# An antibody Fv against an AraC/XylS-type helix-turn-helix domain

The target was an HTH araC/xylS-type domain-containing protein, of which this sequence may represent a single domain: MSRLFSGETGLSVRRWRRQMHVVVALPMLAGGKTVQAIADELGYDSAGAFVTMFRKTVGAPPKRFLAERSTRLRGPSLSAGNPSGTAR

The site was a largely hydrophobic helical surface interspersed with polar and charged side chains. The binder was an antibody Fv, whose heavy and light variable domains began as: VH: QVQLQQPGAELVKPGASVKMSCKASGYTFFFHLLTWVKQRPGQGLEWIGDIFPFTEFTNYNEKFKSKATLTVDTSSSTAYMQLRSLTSEDSAVYYCARLDFYTGTLIIKGSYWGQGTSVTVSS VL: DIVLTQSPVSLAVSLGQRATISCRASESVTDSLFNGMYWYQQKPGQAPKLLIYRVSNLASGIPARFSGSGSRTDFTLTIHPVEADDVATYYCQQFNPPQPTFGGGTKLEIK

Backbone model:
Amino acid sequence: MSRLFSGETGLSVRRWRRQMHVVVALPMLAGGKTVQAIADELGYDSAGAFVTMFRKTVGAPPKRFLAERSTRLRGPSLSAGNPSGTAR
Amino acid sequence: QVQLQQPGAELVKPGASVKMSCKASGYTFFFHLLTWVKQRPGQGLEWIGDIFPFTEFTNYNEKFKSKATLTVDTSSSTAYMQLRSLTSEDSAVYYCARLDFYTGTLIIKGSYWGQGTSVTVSS
Amino acid sequence: DIVLTQSPVSLAVSLGQRATISCRASESVTDSLFNGMYWYQQKPGQAPKLLIYRVSNLASGIPARFSGSGSRTDFTLTIHPVEADDVATYYCQQFNPPQPTFGGGTKLEIK
């Protein structure tokens, strides 16, 4: 039997899940879905819970990124921060 | 249309390192997870790891943590994988892929794979 | 890690007949957000191609003669009717955290 992830399995899985939620959320945000609709789709209890996760993972709330995007060029020129969410 | 371009072949010596590219086009590189997969001749697929260009978060298969390093250059929409300390066991085709997966109401269009880089480790 | 065991390793099926490929997981694979069983087709010299996502959903552009089913530890890909274009190796894949894994593959040939 493999190590049970040295007691870090819960943290590693949660970090991975947060990244995946952002992966799904970004196209939805760009396509104009509301934060509430995204929270519902991803199974968050509230829009606030989703915003908290997003801020922790990305370094800024979803609203901040939408506002910044509307004033800048689209596509690969996005300069989202490099969150220090260390994967393990 | 989504494309992932990889160099076709790399011939390398044992003990050396190789860094291979995966150049993306036809989609917003920043928004999508990129996955790397190994396939040795006549064998199945083995997940190496993935990278999320937006956050640069990486998730590695434990078997590959000391072998592979995943990076991205968002200005050129290119992902890289470096393999180090090469041995004959590293001779394989290496794919980069964008694997779409959603639940709920979203429709999955499919998956997008590069054609693979064939790495040959020989003296 | 969840080990996926495919059976048979290879099979030969007559044109127009049914091919059945099994994938057994060492632990339950739940069908939830991001999780589930995926099926890929790989033809010689080509990259894999997604057929089925989340157990039973047909990927875009894949013909309806491909179908998937199963739950928990036992999953099946069915091809009916088998056509000559289906000669390939088929892989199952799961996405349960912390890491995805692939089955060992099943090679389909025409009798």

Residues are numbered sequentially along each chain rather than by an antibody convention, and binder residues are marked heavy or light. All structures and effects on binding came from a predictive model, not from measurement. Each candidate was made from and compared with the best design so far, called the parent sequence.

## 1. Heavy F30Y + T55E + F57E

In CDR-H2, heavy T55 hydrogen-bonded to target Q19, and heavy F57 lay against target R15, W16 and Q19. Heavy F30 had no steady contact.

The predicted verdict on these edits was greatly reduced binding, and they were dropped. The model could not place the binder with confidence. Two carboxylates may have suited this partly hydrophobic patch poorly, although no edit was isolated.

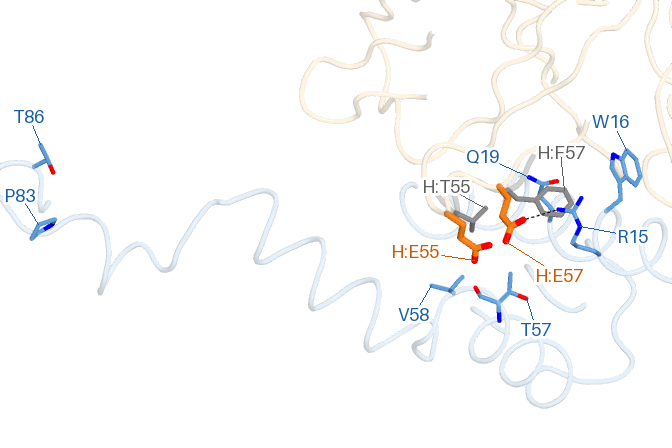
Heavy F57E and T55E near target R15, W16 and Q19, with old side chains in gray, new ones in orange and target residues in blue. In every panel, a dashed line is a polar contact in that particular model; the description keeps to bonds found in a majority of the models.

## 2. Heavy L33I + heavy F57H + light F95I

Heavy L33 rested on target M20, heavy F57 covered target R15, W16 and Q19, and light F95 grazed target W16.

Against the target, this candidate was predicted to perform worse than the parent sequence. The pose shifted, heavy I33 met target Q19 and V23, and heavy H57 only brushed Q19, which lost its hydrogen bond to heavy T55. Weakened CDR-H2 contacts plausibly contributed.

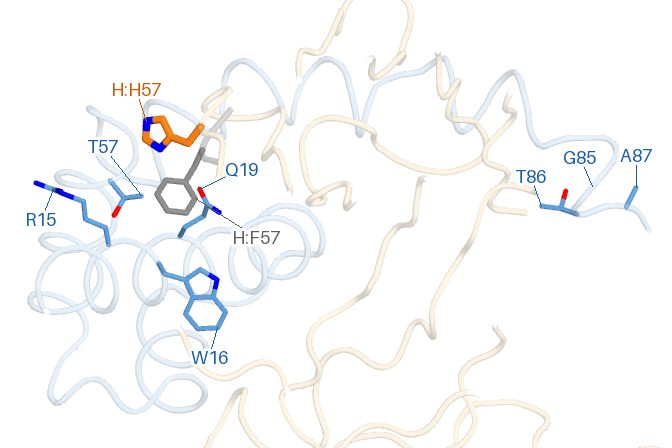
Heavy F57H beside target R15, W16 and Q19.

## 3. Heavy F31R + T58I + G104L

Heavy F31 packed against target L26 and L78. Heavy G104 skimmed target E41, while heavy T58 had no consistent partner.

In the model, the edits appeared to leave the Fv worse at binding. Heavy R31 kept target L26 but lost L78, and the other two positions gained nothing. A charge beside a leucine patch may have been unfavorable, though the cost could have been shared.

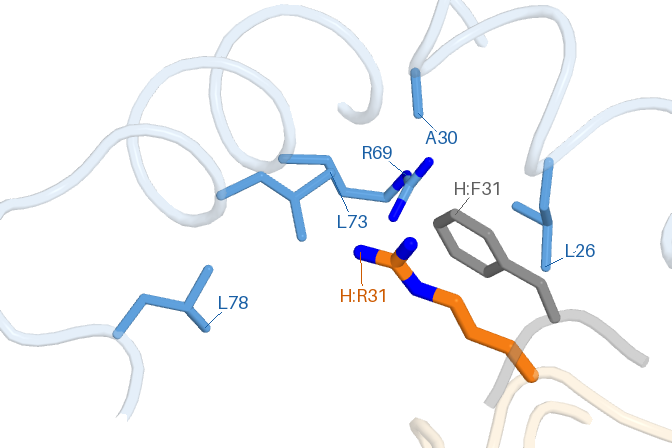
Heavy F31R with target L26, A30 and L78.

## 4. Heavy F57Q + light F34I + light P97L

All three original residues touched target W16. Heavy F57 also met target R15 and Q19, light F34 met target M20, H21 and V24, and light P97 met target V13.

Predicted affinity stood below that of the parent sequence. Heavy Q57 barely reached target Q19, light I34 retained only target M20, and light L97 lay against target W16 and R17. Removing two broad aromatic faces probably cost more packing than the replacements supplied.

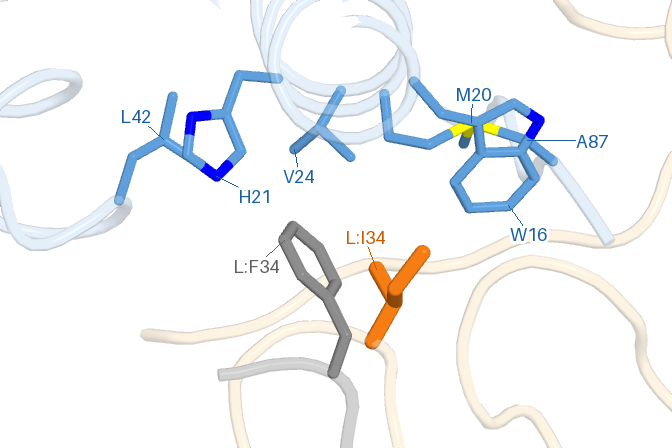
Light F34I among target W16, M20, H21 and V24.

## 5. Light P97G

The ring of light P97, in CDR-L3, sat against target V13 and W16.

Modelled binding after the edit was stronger, and this candidate became the parent sequence. The glycine scarcely touched target W16, but in the shifted pose light P98 packed there instead. Heavy F31 gained target F65, while heavy F54 lost target V22. Glycine's small size and flexible backbone may have let the neighboring proline settle against the tryptophan.

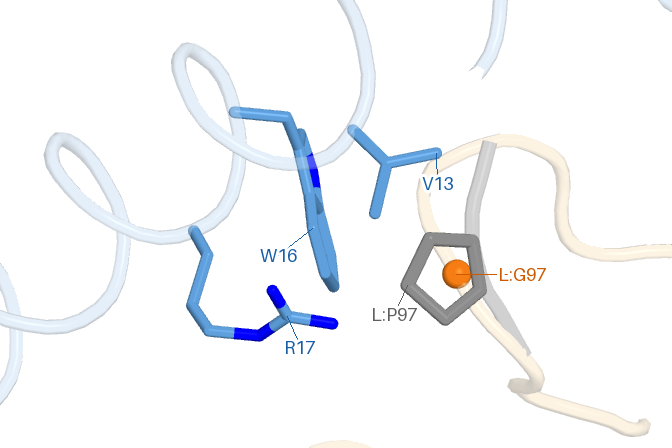
Light P97G near target V13, W16 and R17.

## 6. Heavy F52L + light F34I

Heavy F52 spanned target V22, V23 and L26, and light F34 spanned target W16, M20, H21 and V24.

Relative to the parent sequence, computed affinity was lowered. Heavy L52 held only target V23, and light I34 only target W16 and M20. Both replacements were still hydrophobic, which suggested that ring size and shape mattered at one or both positions.

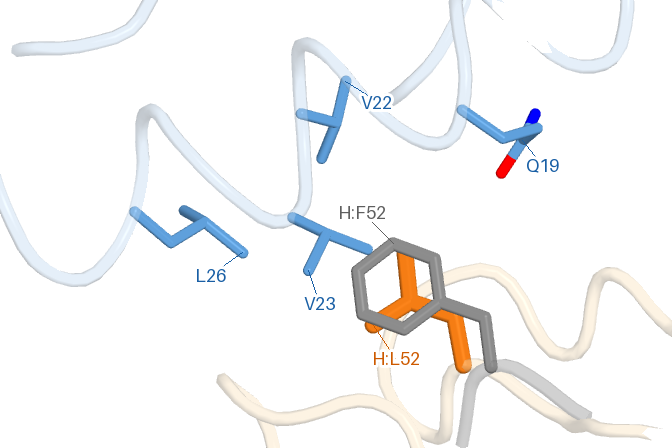
Heavy F52L facing target V22, V23 and L26.

## 7. Heavy F54L + T105S

In the parent sequence, heavy F54 contacted target L26, V58 and F65, and heavy T105 in CDR-H3 hydrogen-bonded to target K33.

The model's verdict was improved binding, and both edits were carried forward. Heavy L54 kept target V58 and F65. Heavy S105 lay against target K33 and formed backbone and side-chain hydrogen bonds with target E41. As the pose shifted, heavy F30 replaced heavy F31 on target F65, and heavy T55 and L106 reached target T57 and P27, respectively. The smaller side chains may have allowed better seating.

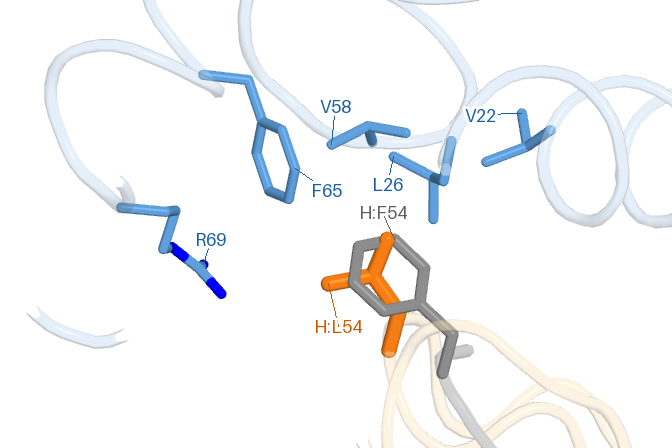
Heavy F54L with target L26, V58 and F65.

## 8. Heavy G104A

Heavy G104 made a backbone hydrogen bond to target E41.

The candidate was predicted to perform about on par with the parent sequence, which was retained. Heavy A104 only grazed target E41, and heavy F31 exchanged target A30 for F65. The hydrogen bond was apparently either worth little or offset by repacking.

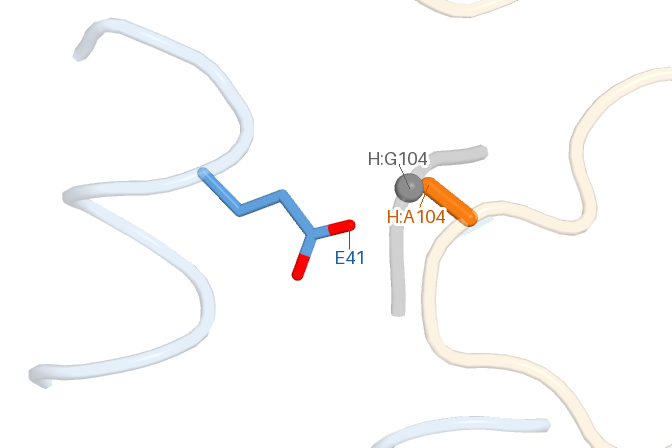
Heavy G104A beside target E41.

## 9. Heavy G26F

Heavy G26, in CDR-H1, had no persistent contact with the target.

In the model, the edit left binding essentially no better or worse, and it was not kept. The phenylalanine found no steady partner either. Heavy S105 lost its hydrogen bonds to target E41 in the shifted pose, suggesting that they contributed little.

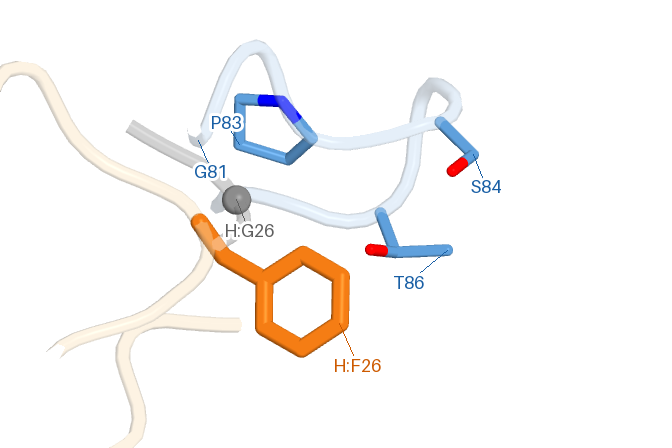
Heavy G26F with target G81, P83, S84 and T86.

## 10. Heavy G104S + light L33T

Heavy G104 had its backbone hydrogen bond to target E41, and light L33 made glancing contact with target H21 and L42.

Expected affinity fell below that of the parent sequence. Heavy S104 touched target E41 without that bond, and light T33 had no steady contact. CDR-H2 also repacked, gaining some contacts while heavy F52 lost target V22 and heavy L54 lost target V58. These mixed changes did not single out a cause.

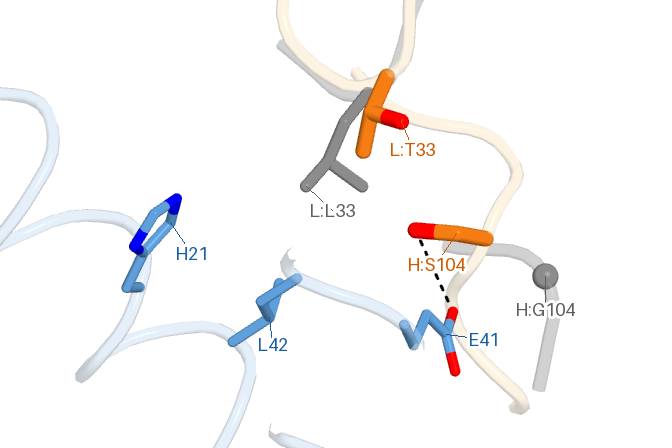
Heavy G104S and light L33T with target H21, E41 and L42.

## 11. Heavy F31W + S105G

Heavy F31 lay against target L26, A30 and L73, while heavy S105 engaged target K33 and E41.

Predicted binding was about the same, so the parent sequence stayed. Heavy W31 spread across target L26, A30, F65, L66 and R69, whereas heavy G105 lost contact. A gain may have cancelled a loss, or neither edit mattered much.

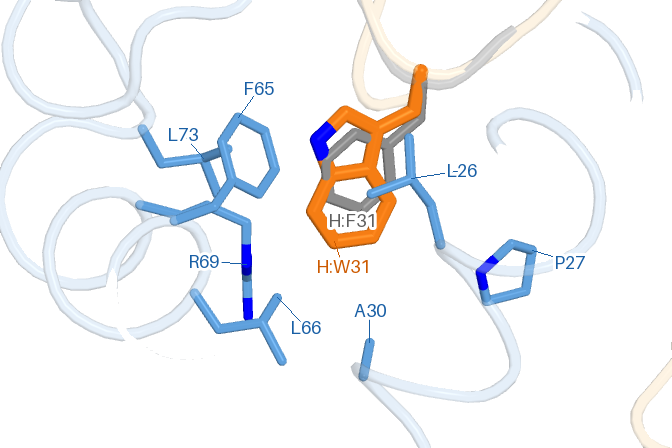
Heavy F31W among target L26, A30, F65, L66 and R69.

## 12. Heavy F31Y

This edit added a hydroxyl to heavy F31, the ring touching target L26, A30 and L73.

Computed affinity was neither appreciably raised nor lowered, and the edit was set aside. Heavy Y31 contacted target L26, F65 and R69 and hydrogen-bonded to the arginine. The position seemed to tolerate different aromatic rings, and the new bond may merely have repaid the cost of displacing water.

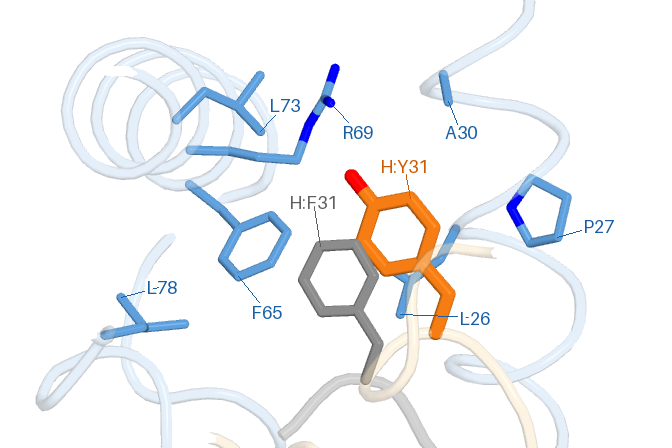
Heavy F31Y near target L26, F65 and R69.

## 13. Heavy L33R

Heavy L33 nestled against target M20 and V23.

The predicted verdict was sharply reduced binding. The Fv adopted a different pose, with heavy R33 hydrogen-bonding to the backbone of target R55 and K56 and lying along target K56 to G59. The original hydrophobic patch probably could not accommodate a long, charged side chain, and the new contacts did not appear to compensate.

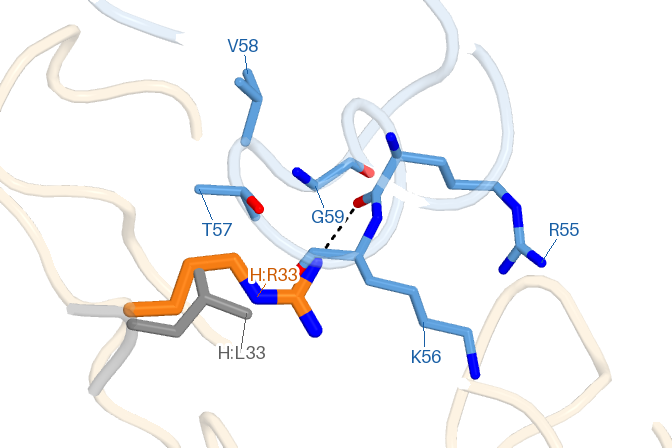
Heavy L33R near target R55 to G59, with the old binder laid onto the new pose.

## 14. Heavy L54Y + heavy S105K + light G97Y

Heavy L54 touched target V58 and F65, heavy S105 engaged target K33 and E41, and light G97 brushed target W16.

This candidate was predicted to perform far worse than the parent sequence. Heavy Y54 added target L26, and light Y97 covered target S12, V13 and W16, but heavy K105 hardly reached target E41. Heavy F30, T55 and T103 each lost a packing contact. The three larger side chains may together have disturbed the seating of the loops.

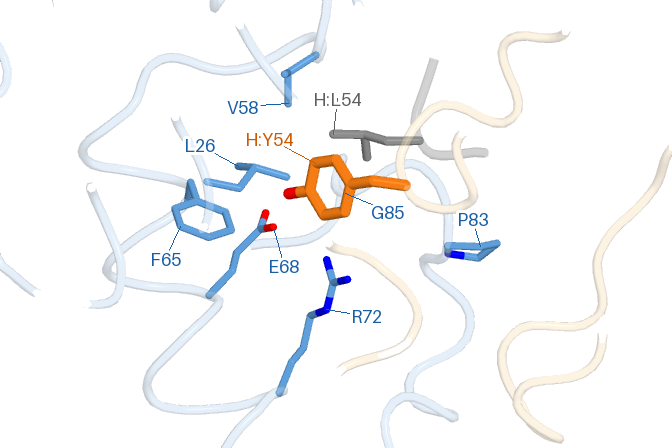
Heavy L54Y beside target L26, V58 and F65.

## 15. Heavy S105T

This edit restored the starting threonine in place of heavy S105, which touched target K33 and hydrogen-bonded to target E41.

In the model, binding appeared little changed, and serine was retained. Heavy T105 only skimmed both partners, and heavy L106 lost target P27. Because the reversion was tolerated, heavy F54L probably supplied most of the gain in candidate 7.

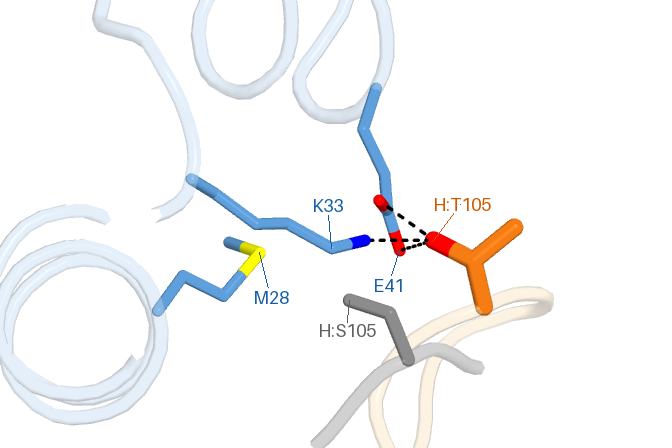
Heavy S105T with target M28, K33 and E41.

## 16. Heavy L54Y + T103P

Heavy L54 rested on target V58 and F65. Heavy T103 touched target V24 and hydrogen-bonded to target E41.

Modelled affinity stood below that of the parent sequence. Heavy Y54 again added target L26, but heavy P103 had no steady contact, heavy F101 lost target M20, and heavy G104 lost its bond to target E41. Proline may have distorted CDR-H3, although the tyrosine could also have contributed.

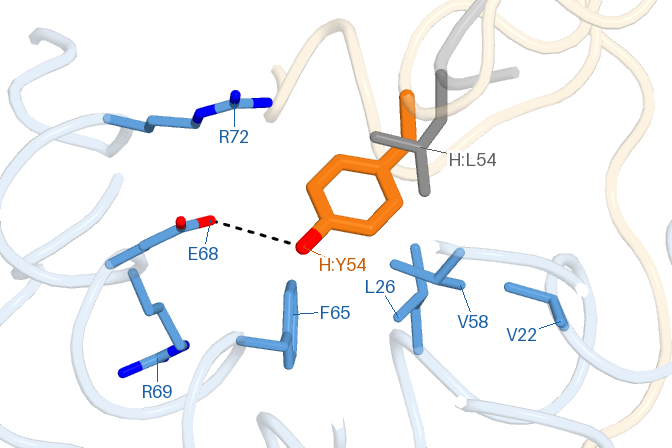
Heavy L54Y among target V22, L26, V58 and F65.

## 17. Heavy F30Y

Heavy F30, initially without a partner, lay against target F65 in the parent sequence.

Predicted binding after the edit was much the same, and it was not adopted. Heavy Y30 made only slight contact with target F65 and R69, while heavy F31 traded target A30 for F65. The neighboring ring may have made up for the lost packing.

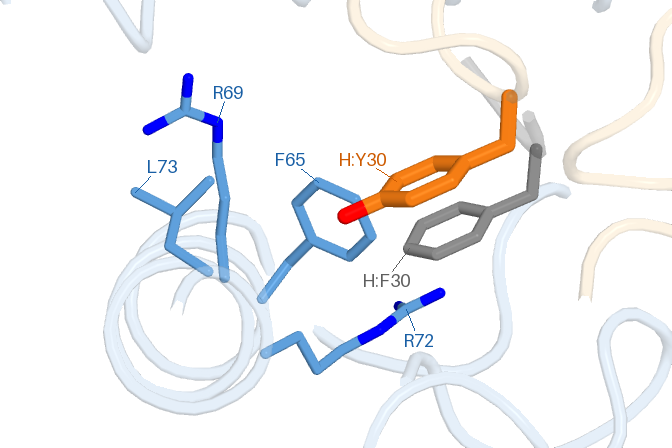
Heavy F30Y near target F65 and R69.

## 18. Heavy F30T + heavy H32Y + light F95Q

Heavy F30 contacted target F65, while neither heavy H32 nor light F95 had a steady partner.

Relative to the parent sequence, predicted affinity was raised, and all three edits were kept. Heavy T30 hydrogen-bonded to target R69, heavy Y32 packed against target P27, and light Q95 grazed target W16. Heavy F31 moved from target A30 to F65, while heavy T55 and S105 lost packing with target Q19 and K33, respectively. A closer chemical match along CDR-H1 was a plausible reason, but no single edit could be credited.

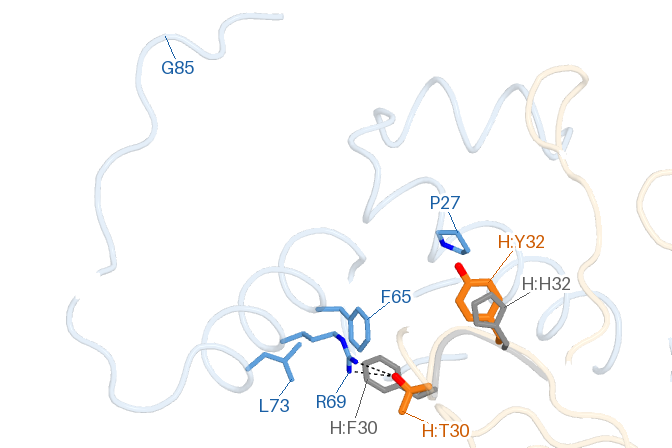
Heavy F30T and H32Y with target P27, F65 and R69.

## The resulting design and the target's preferences

Candidate 18 was the best overall, with a confidently modelled interface and predicted binding far better than at the start. It carried heavy F30T + H32Y + F54L + T105S and light F95Q + P97G.

Its sequence was: VH: QVQLQQPGAELVKPGASVKMSCKASGYTFTFYLLTWVKQRPGQGLEWIGDIFPLTEFTNYNEKFKSKATLTVDTSSSTAYMQLRSLTSEDSAVYYCARLDFYTGSLIIKGSYWGQGTSVTVSS VL: DIVLTQSPVSLAVSLGQRATISCRASESVTDSLFNGMYWYQQKPGQAPKLLIYRVSNLASGIPARFSGSGSRTDFTLTIHPVEADDVATYYCQQQNGPQPTFGGGTKLEIK

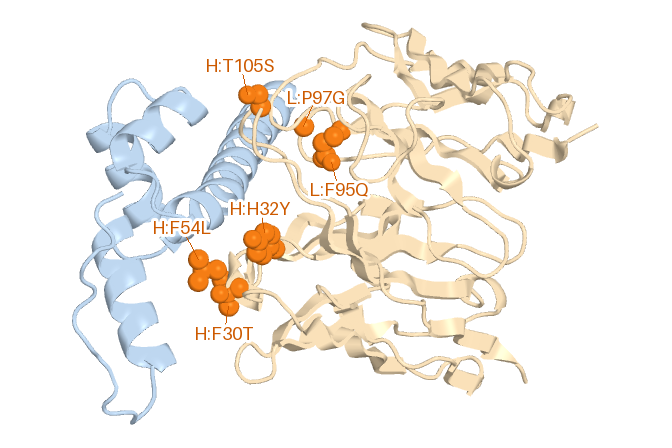
The whole final complex, with the target in pale blue, the binder in pale orange and side chains that differ from the start as orange spheres.

The predictions favored broad aromatic coverage of the helical surface from target R15 to L26. Heavy F57 covered target R15, W16 and Q19, light F34 covered target W16, M20, H21 and V24, and heavy F52 covered target V22, V23 and L26. Every candidate that replaced one of these rings fared worse, though always alongside other edits. Heavy L33 and F101 added hydrophobic packing on target M20, and heavy T55 offered a hydrogen bond to target Q19.

Around this core, the model favored fit over bulk: glycine at light 97, beside light P98 on target V13 and W16, and leucine at heavy 54 against target V58 and F65. Heavy 31 accepted several aromatic rings against target L26. Threonine at heavy 30, facing target R69, and tyrosine at heavy 32, on target P27, were favored as a set with light Q95. Hydrogen bonds from heavy 104 and 105 to target E41 appeared dispensable.

The predictions argued most clearly against arginine at heavy 33. With less certainty, because the edits came in groups, they also disfavored glutamates at heavy 55 and 57, arginine at heavy 31, proline at heavy 103, and renewed bulk at heavy 54 and light 97.